Shaping an antibody against a CAP domain protein

The target is a CAP domain-containing protein from a Microthrixaceae bacterium.

Target sequence: MKTRAKTLLLVPVLAFLLAGCEGGEFARSIQLTNQYREAHGVHVVLNNATLQAKAQNWAEVLAAEGRLVHSNLAEGAGGGWHALGENLAMASSIDEAQQLFVNSPSHRRTLVSSRYNQVGVGVATRGGRYYVVQVFGG

The site combines helical residues (Tyr36, Glu38 to His40, Pro105, Ser106, Arg108, Arg109 and Val112), loop residues (Gly41, Val42 and Ser113 to Arg115) and His82 on a strand. The binder is an antibody Fv, numbered sequentially along each chain, and it begins without a reliably modelled pose.

Starting design: VH: EVQLVESGGGLVQPGGSLRLSCEASEIDFSKHGFNWVRQAPGKGLEWVSIINAVDETNYADSVKGRFTISRDNSKNTMYLQMNSLRAEDTAVYYCARRLGIDKFDFWGQGTLVTVSS VL: QSVLTQPPSVSAAPGQKVTISCSGSSSDDDLGDVSWYQQLPGTAPKLLIYDDDKRPSGIPDRFSGSKSGTSATLGITGLQTGDEADYYCGTYDFDTETFVFGGGTKLTVL

Backbone model:
């Protein structure tokens, strides 16, 4: 709907909100992640365009192959990170993917780590399945 | 300065009940997770329970089904309802704020619960 | 992880260095983020280290933390008589979503 895209207009907020209209899946993933982090008293993570591009490219690879395998974390992440992390899921919805992350000890550790302050999320679909990649940086 | 003050401890017989309170001052209580940690005389620390900022709770196996944690954000107060008390529940009970999963950054001075016939 | 093991006691002279170990049991590298607490006699615990190696504001840099595999270590340099206390490690158990403390280590400064 063009009205939603046009009513939400400032440079970084516009990009996020326009991505929310067209890429609502990655915005939802970030929202759920920050709800979980705030419930645990950890500062929110902000979207990072370089990490988002990395995560999106990897999600498309995973969807093409139909399997989950971690990326080379440094590849495509940009420089200057003291820590990087990655969560992967295949699910029927973004909310289910987040539930899979929350229910996995290793993914939970990444979700709530105070080492990260930025995130990029990629989402690809194939065969009625979402392949969700979260790349965290700090 | 953040302060946490426990109250409600005392002497109780086995099978009895007590309710502990933890009042927080000068912090944004509703945005934080709060925990009970106990220490039996001469023993180490034992984590007991958490209530997080969205009222999700969890408990140590040793107290599950007998203890209930709750909070009242309008009073900046956390509670621990302890039922079916046993001698092994005798301890100093601390309330503590937890940030993230491992950062217990503020502690009260504790309240003593003694379970004895 | 249902148990964290610490030595019951350690000792060293003023000015020296001591380390305190904290060992979990696990099938892989899943010891969670480790925190350390100092408990002076008759007082509540005080946070020294969190996220394996981070110091909160007000903790001097002679206290340090590290983790390797299923073991974590608290280091204390330049020992002072005021460091005589019980020291506890703690970690989050991701499988049970509970928290566990080690049994504690009594530090004596001789």
């Amino acid at each position: 709907m063009k009205t939603r895209a046009k009513t939400l207009l400032l440079v970084p907020v516009l990009a996020f909100l326009l991505a929310g209209c067209e890429g609502g899946e990655f915005a939802r993933s970030i929202q759920l992640t920050n709800q979980y982090r705030e419930a645990h008293g950890v500062h929110v993570v902000l979207n990072n365009a370089t990490l988002q591009a990395k995560a999106q490219n990897w999600a498309e690879v995973l969807a093409a192959e139909g399997r989950l395998v971690h990326s080379n974390l440094a590849e495509g992440a940009g420089g200057g990170w003291h820590a990087l992390g990655e969560n992967l899921a295949m699910a029927s919805s973004i909310d289910e993917a987040q539930q899979l992350f929350v229910n996995s000890p290793s993914h939970r550790r990444t979700l709530v780590s105070s080492r990260y302050n930025q995130v990029g999320v990629g989402v690809a679909t194939r065969g009625g399945r979402y392949y969700v990649v979260q790349v965290f940086g700090g | 300065e953040v302060q946490l003050v426990e109250s409600g401890g005392g002497l109780v017989q086995p099978g009895g009940s007590l309710r502990l309170s933890c009042e927080a001052s000068e912090i944004d209580f509703s945005k934080h997770g709060f925990n009970w940690v106990r220490q039996a005389p001469g023993k180490g620390l034992e984590w007991v329970s958490i209530i997080n900022a969205v009222d999700e709770t969890n408990y140590a196996d040793s107290v599950k089904g007998r203890f209930t944690i709750s909070r009242d954000n309008s009073k900046n107060t956390m509670y621990l309802q302890m039922n079916s008390l046993r001698a092994e529940d005798t301890a100093v009970y601390y309330c503590a704020r937890r940030l993230g999963i491992d950062k217990f950054d503020f502690w009260g001075q504790g309240t003593l619960v003694t379970v004895s016939s | 992880q249902s148990v964290l093991t610490q030595p019951p006691s350690v000792s060293a002279a003023p000015g020296q260095k001591v380390t305190i170990s904290c060992s979990g049991s696990s099938s892989d590298d899943d010891l969670g983020d480790v925190s350390w607490y100092q408990q002076l006699p008759g007082t509540a615990p005080k946070l020294l280290i969190y996220d394996d190696d981070k110091r909160p504001s007000g903790i001097p840099d002679r206290f340090s933390g590290s983790k390797s595999g299923t073991s974590a270590t608290l280091g204390i340099t330049g020992l002072q008589t005021g460091d005589e206390a019980d020291y506890y490690c703690g970690t989050y158990d991701f499988d049970t979503e509970t928290f566990v403390f080690g049994g504690g280590t009594k530090l004596t400064v001789l």

All structures and changes in binding described here are computed, and none has been checked by experiment. Each variant is built on, and compared with, the best design so far: the incumbent.

1. What does heavy p.Leu99Lys + p.Ile101Thr, with light p.Asp29Val, do? Predicted binding is about unchanged, and the starting design stays. CDR-H3 becomes more polar and CDR-L1 loses a charge, but neither design docks convincingly enough to read contacts.

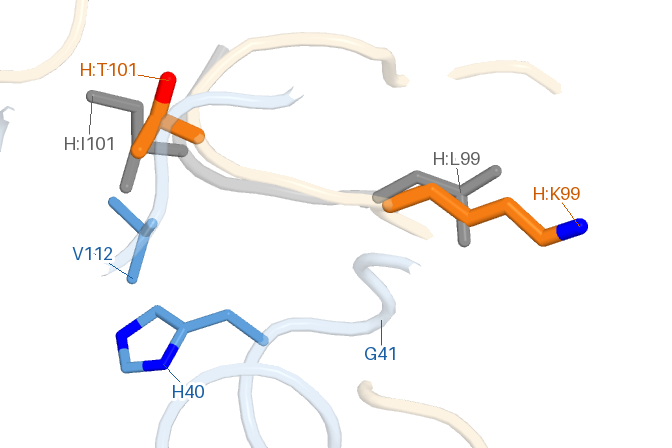
Heavy p.Leu99Lys + p.Ile101Thr near target His40, Gly41 and Val112, with old side chains gray, new ones orange and target residues blue. Each close-up shows one of several predicted models, with close polar atoms joined by dashes; the text counts only contacts that most of the models share.

2. How does heavy p.Asn52Trp, with light p.Asp52Trp + p.Phe94Trp, fare? It underperforms in silico. Bulky rings in CDR-H2, CDR-L2 and CDR-L3 leave the pose unresolved, so the cause is unclear.

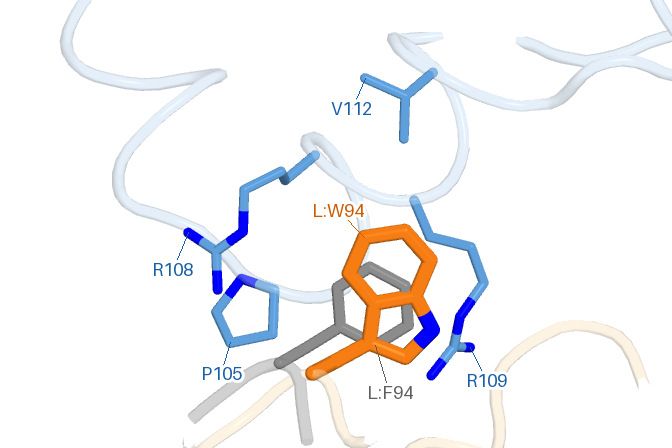
Light p.Phe94Trp beside target Pro105, Arg108, Arg109 and Val112.

3. What about light p.Asp33Arg + p.Asp52Gly + p.Glu97Asp? Predicted binding is weaker. The light chain's loops become less acidic overall, but there is still no dependable pose to interpret.

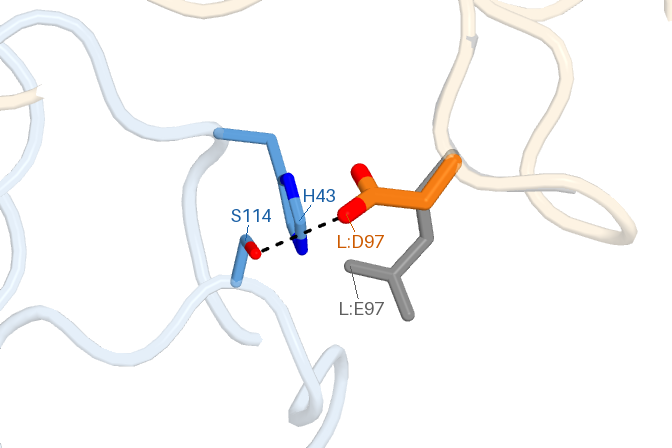
Light p.Glu97Asp with target His43 and Ser114, the old binder overlaid on the new pose.

4. What happens with heavy p.Asn52Arg alone? This variant underperforms in silico. With the long, positive side chain in CDR-H2, docking remains uncertain and offers no explanation.

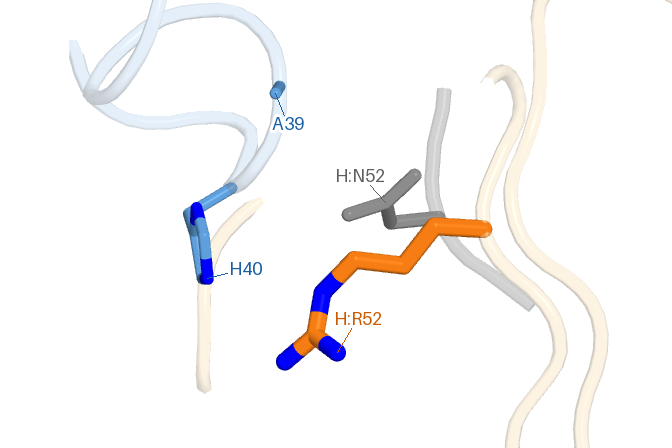
Heavy p.Asn52Arg near target Ala39 and His40.

5. And heavy p.Ala53Arg, one position along? Predicted binding is stronger, making this the incumbent. A credible pose emerges, with heavy Arg53 lying against target Glu38 and Ala39. Its reach may help anchor CDR-H2 on the helix, although no salt bridge to Glu38 is modelled.

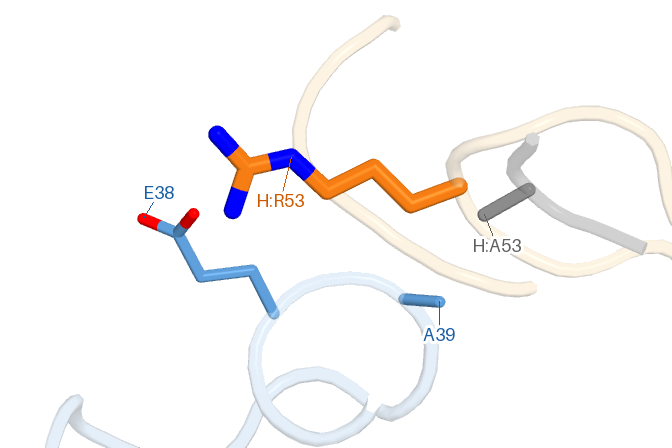
Heavy p.Ala53Arg beside target Glu38 and Ala39.

6. Where does heavy p.Ile101Tyr, with light p.Asp30Val + p.Asp51Asn, lead? The variant outperforms in silico and is carried forward. Heavy Ile101 meets only target Val112, whereas the tyrosine also covers His40 and Val42. Light Asp30 grazes target Arg109, while valine settles against Pro105 and Ser106. Light position 51 keeps its hydrogen bond to Ser114. Target His40 gains a hydrogen bond to heavy Glu56 and loses a backbone one to heavy Gly100. Broader nonpolar packing plausibly helps, though no replacement is isolated.

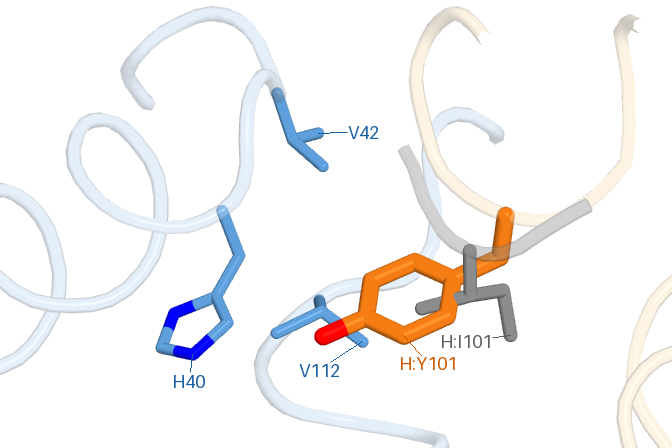
Heavy p.Ile101Tyr among target His40, Val42 and Val112.

7. What comes of heavy p.Val54Ile with light p.Tyr92Thr? Predicted binding is much stronger, and both are kept. Heavy position 54 rests on target Ala39 before and after, and neither residue at light 92 holds a lasting contact. Elsewhere, light Asp33 gains a hydrogen bond to target Ser113, and light Asn51 now leans on Arg115. The loops may be seated better, but the replaced residues' own contacts do not explain the gain.

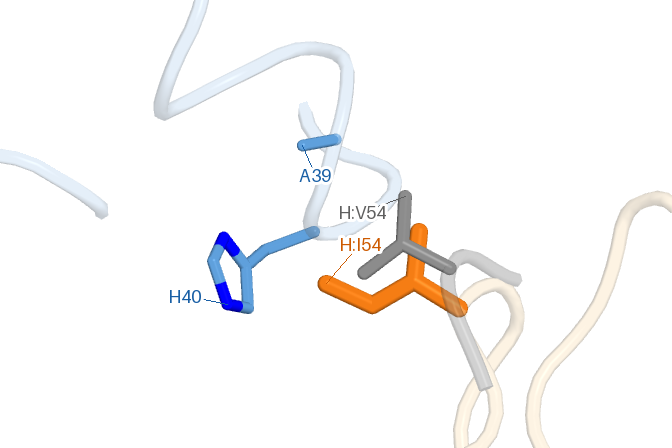
Heavy p.Val54Ile near target Ala39 and His40.

8. How does CDR-L2 respond to light p.Asn51Gly + p.Asp52Pro? The pair underperforms in silico. Glycine gives up the hydrogen bond to target Ser114 and only brushes Ser114 and Arg115. Proline still meets Arg115 but cannot form the aspartate's salt bridge. A new hydrogen bond from heavy Asp102 to Ser114 apparently fails to compensate.

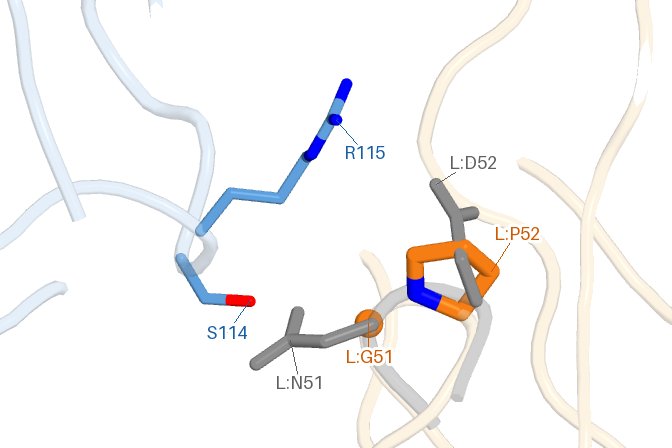
Light p.Asn51Gly + p.Asp52Pro beside target Ser114 and Arg115.

9. What is the effect of light p.Phe94Leu? Predicted binding is far weaker. In the incumbent, this CDR-L3 phenylalanine nestles among target Pro105, Arg108, Arg109 and Val112, and a backbone hydrogen bond links it to Arg108. With leucine, the pose is no longer reliable. This lone replacement suggests that hydrophobicity is not enough, and that a broad, flat ring suits the patch.

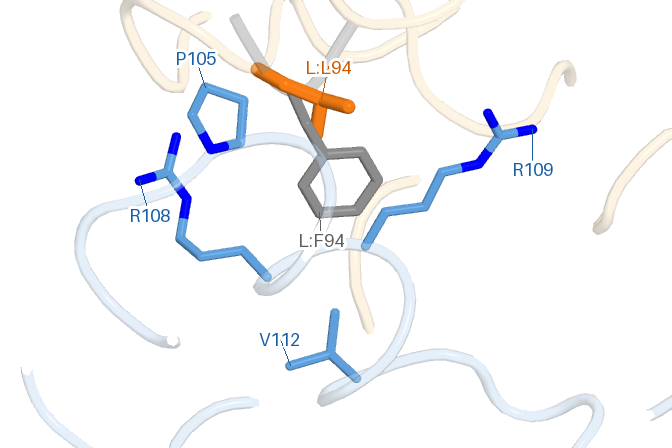
Light p.Phe94Leu among target Pro105, Arg108, Arg109 and Val112.

10. How does light p.Asp33Ser + p.Asn51Tyr + p.Asp52Glu compare? It underperforms badly in silico, with no convincing pose. In the incumbent, light Asp33 and Asn51 hydrogen-bond to target Ser113 and Ser114 respectively, and light Asp52 pairs with Arg115. Changing side-chain size throughout this network probably spoils its geometry, though blame cannot be divided.

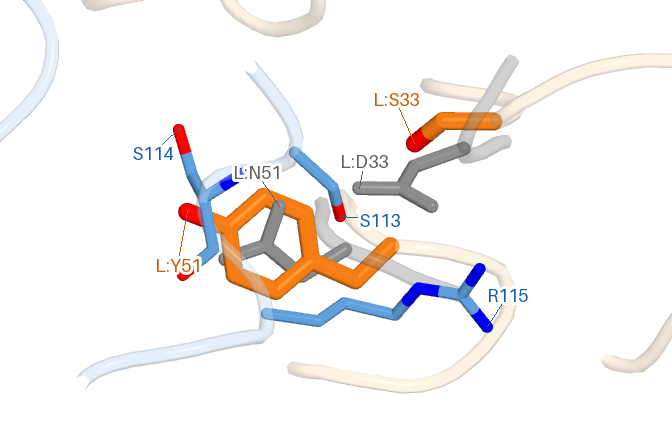
Light p.Asp33Ser + p.Asn51Tyr near target Ser113, Ser114 and Arg115.

11. What follows from heavy p.Lys103Arg with light p.Lys54Glu + p.Asp95Ser? The variant outperforms in silico and becomes the incumbent. Heavy position 103 has no stable target contact either way, light 54 loses a glancing touch on target His82, and light 95 still skims Pro105. These contacts leave the improvement unexplained.

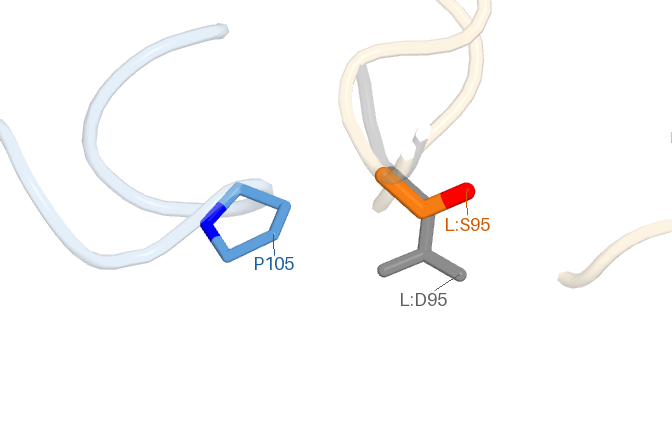
Light p.Asp95Ser near target Pro105.

12. What does heavy p.Tyr101Val, with light p.Asp28Asn + p.Asn51Asp, bring? Predicted binding is much weaker. Valine keeps target Val112 but loses His40 and Val42, and light 28 loses its faint contact with Arg109. Light Asp51 retains the asparagine's contacts and adds a backbone hydrogen bond to Arg115. Heavy Glu56 lets go of His40, while target Ser106 trades light Asp29 for Val30. Losing the ring is a plausible cause, though not tested alone.

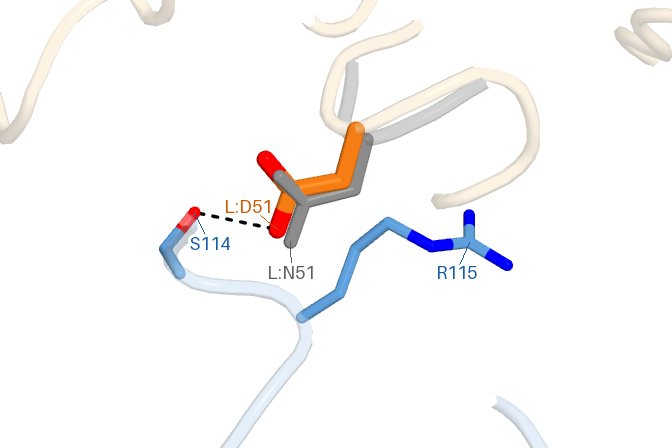
Light p.Asn51Asp beside target Ser114 and Arg115.

13. How does heavy p.Ile54Leu, with light p.Asp52Trp + p.Phe94Tyr, perform? It underperforms in silico. Leucine still meets target Ala39, and tyrosine reproduces the phenylalanine's contacts. Tryptophan lies against Arg115 but forfeits the salt bridge, which may account for part of the decline. Heavy Glu56 also loses its bond to target His40, and light Asp29 and Asn51 lose packing against Ser106 and Ser114 respectively.

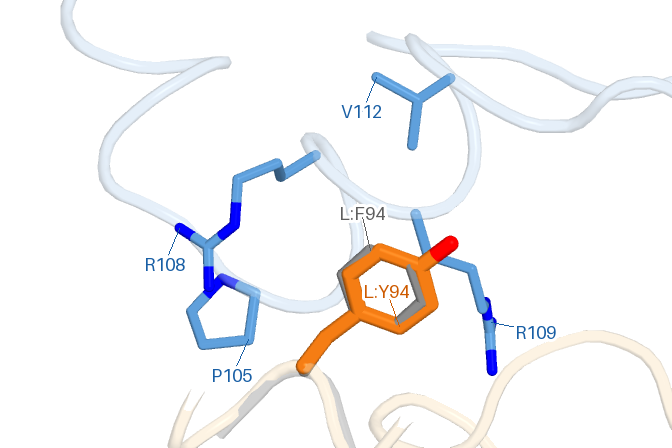
Light p.Phe94Tyr among target Pro105, Arg108, Arg109 and Val112.

14. What happens in CDR-L1 with light p.Asp29Thr + p.Val30Asp + p.Gly32Asp? Predicted binding is far weaker. Light 29 and 30 come away from target Ser106 and Pro105, while light 32 goes from grazing Arg109 to forming a salt bridge with it. Light Asp33 gains a salt bridge to Arg115 but loses its bond to Ser113. Target His40 exchanges its hydrogen bond to heavy Glu56 for bonds to heavy Gly100 and Tyr101, and the tyrosine leaves Val42. The new charge pairs seem not to repay the lost fit.

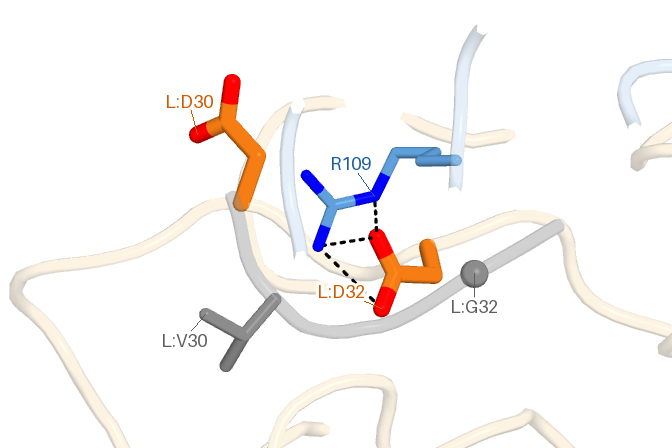
Light p.Val30Asp + p.Gly32Asp with target Arg109, the old binder overlaid on the new pose.

The best design overall is variant 11, which has a confidently modelled interface and far stronger predicted binding than the start. It carries heavy p.Ala53Arg + p.Val54Ile + p.Ile101Tyr + p.Lys103Arg and light p.Asp30Val + p.Asp51Asn + p.Lys54Glu + p.Tyr92Thr + p.Asp95Ser.

Final design: VH: EVQLVESGGGLVQPGGSLRLSCEASEIDFSKHGFNWVRQAPGKGLEWVSIINRIDETNYADSVKGRFTISRDNSKNTMYLQMNSLRAEDTAVYYCARRLGYDRFDFWGQGTLVTVSS VL: QSVLTQPPSVSAAPGQKVTISCSGSSSDDVLGDVSWYQQLPGTAPKLLIYNDDERPSGIPDRFSGSKSGTSATLGITGLQTGDEADYYCGTTDFSTETFVFGGGTKLTVL

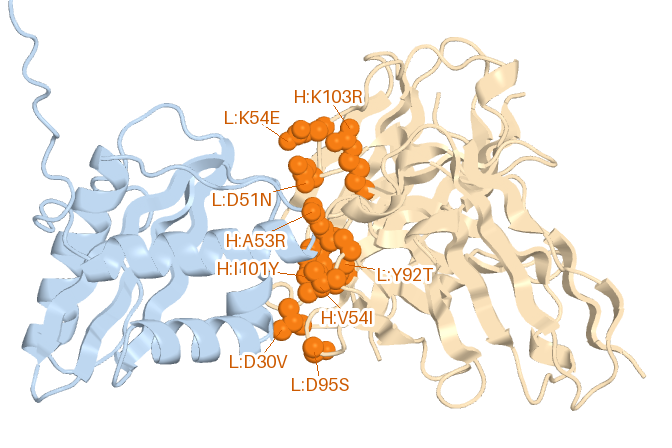
The whole final complex, with the target pale blue, the binder pale orange and side chains that differ from the start as orange spheres.

What does this target want? The predictions favor an aromatic ring at light 94 against target Pro105, Arg108, Arg109 and Val112, and arginine at heavy 53 by Ala39, each supported by a single replacement. Combined replacements point to tyrosine at heavy 101 across His40, Val42 and Val112, isoleucine at heavy 54 on Ala39, and valine at light 30 on Pro105.

Around this packing, the model favors short polar or acidic side chains: light Asp33 for target Ser113, light Asn51 for Ser114, and light Asp52 and Asp53 for Arg115. Light Glu97 pairs with Arg108, and heavy Glu56 hydrogen-bonds to His40. The predictions argue against swapping either ring for a smaller aliphatic side chain, disturbing the network around Ser113 to Arg115, or adding salt bridges at the expense of existing packing.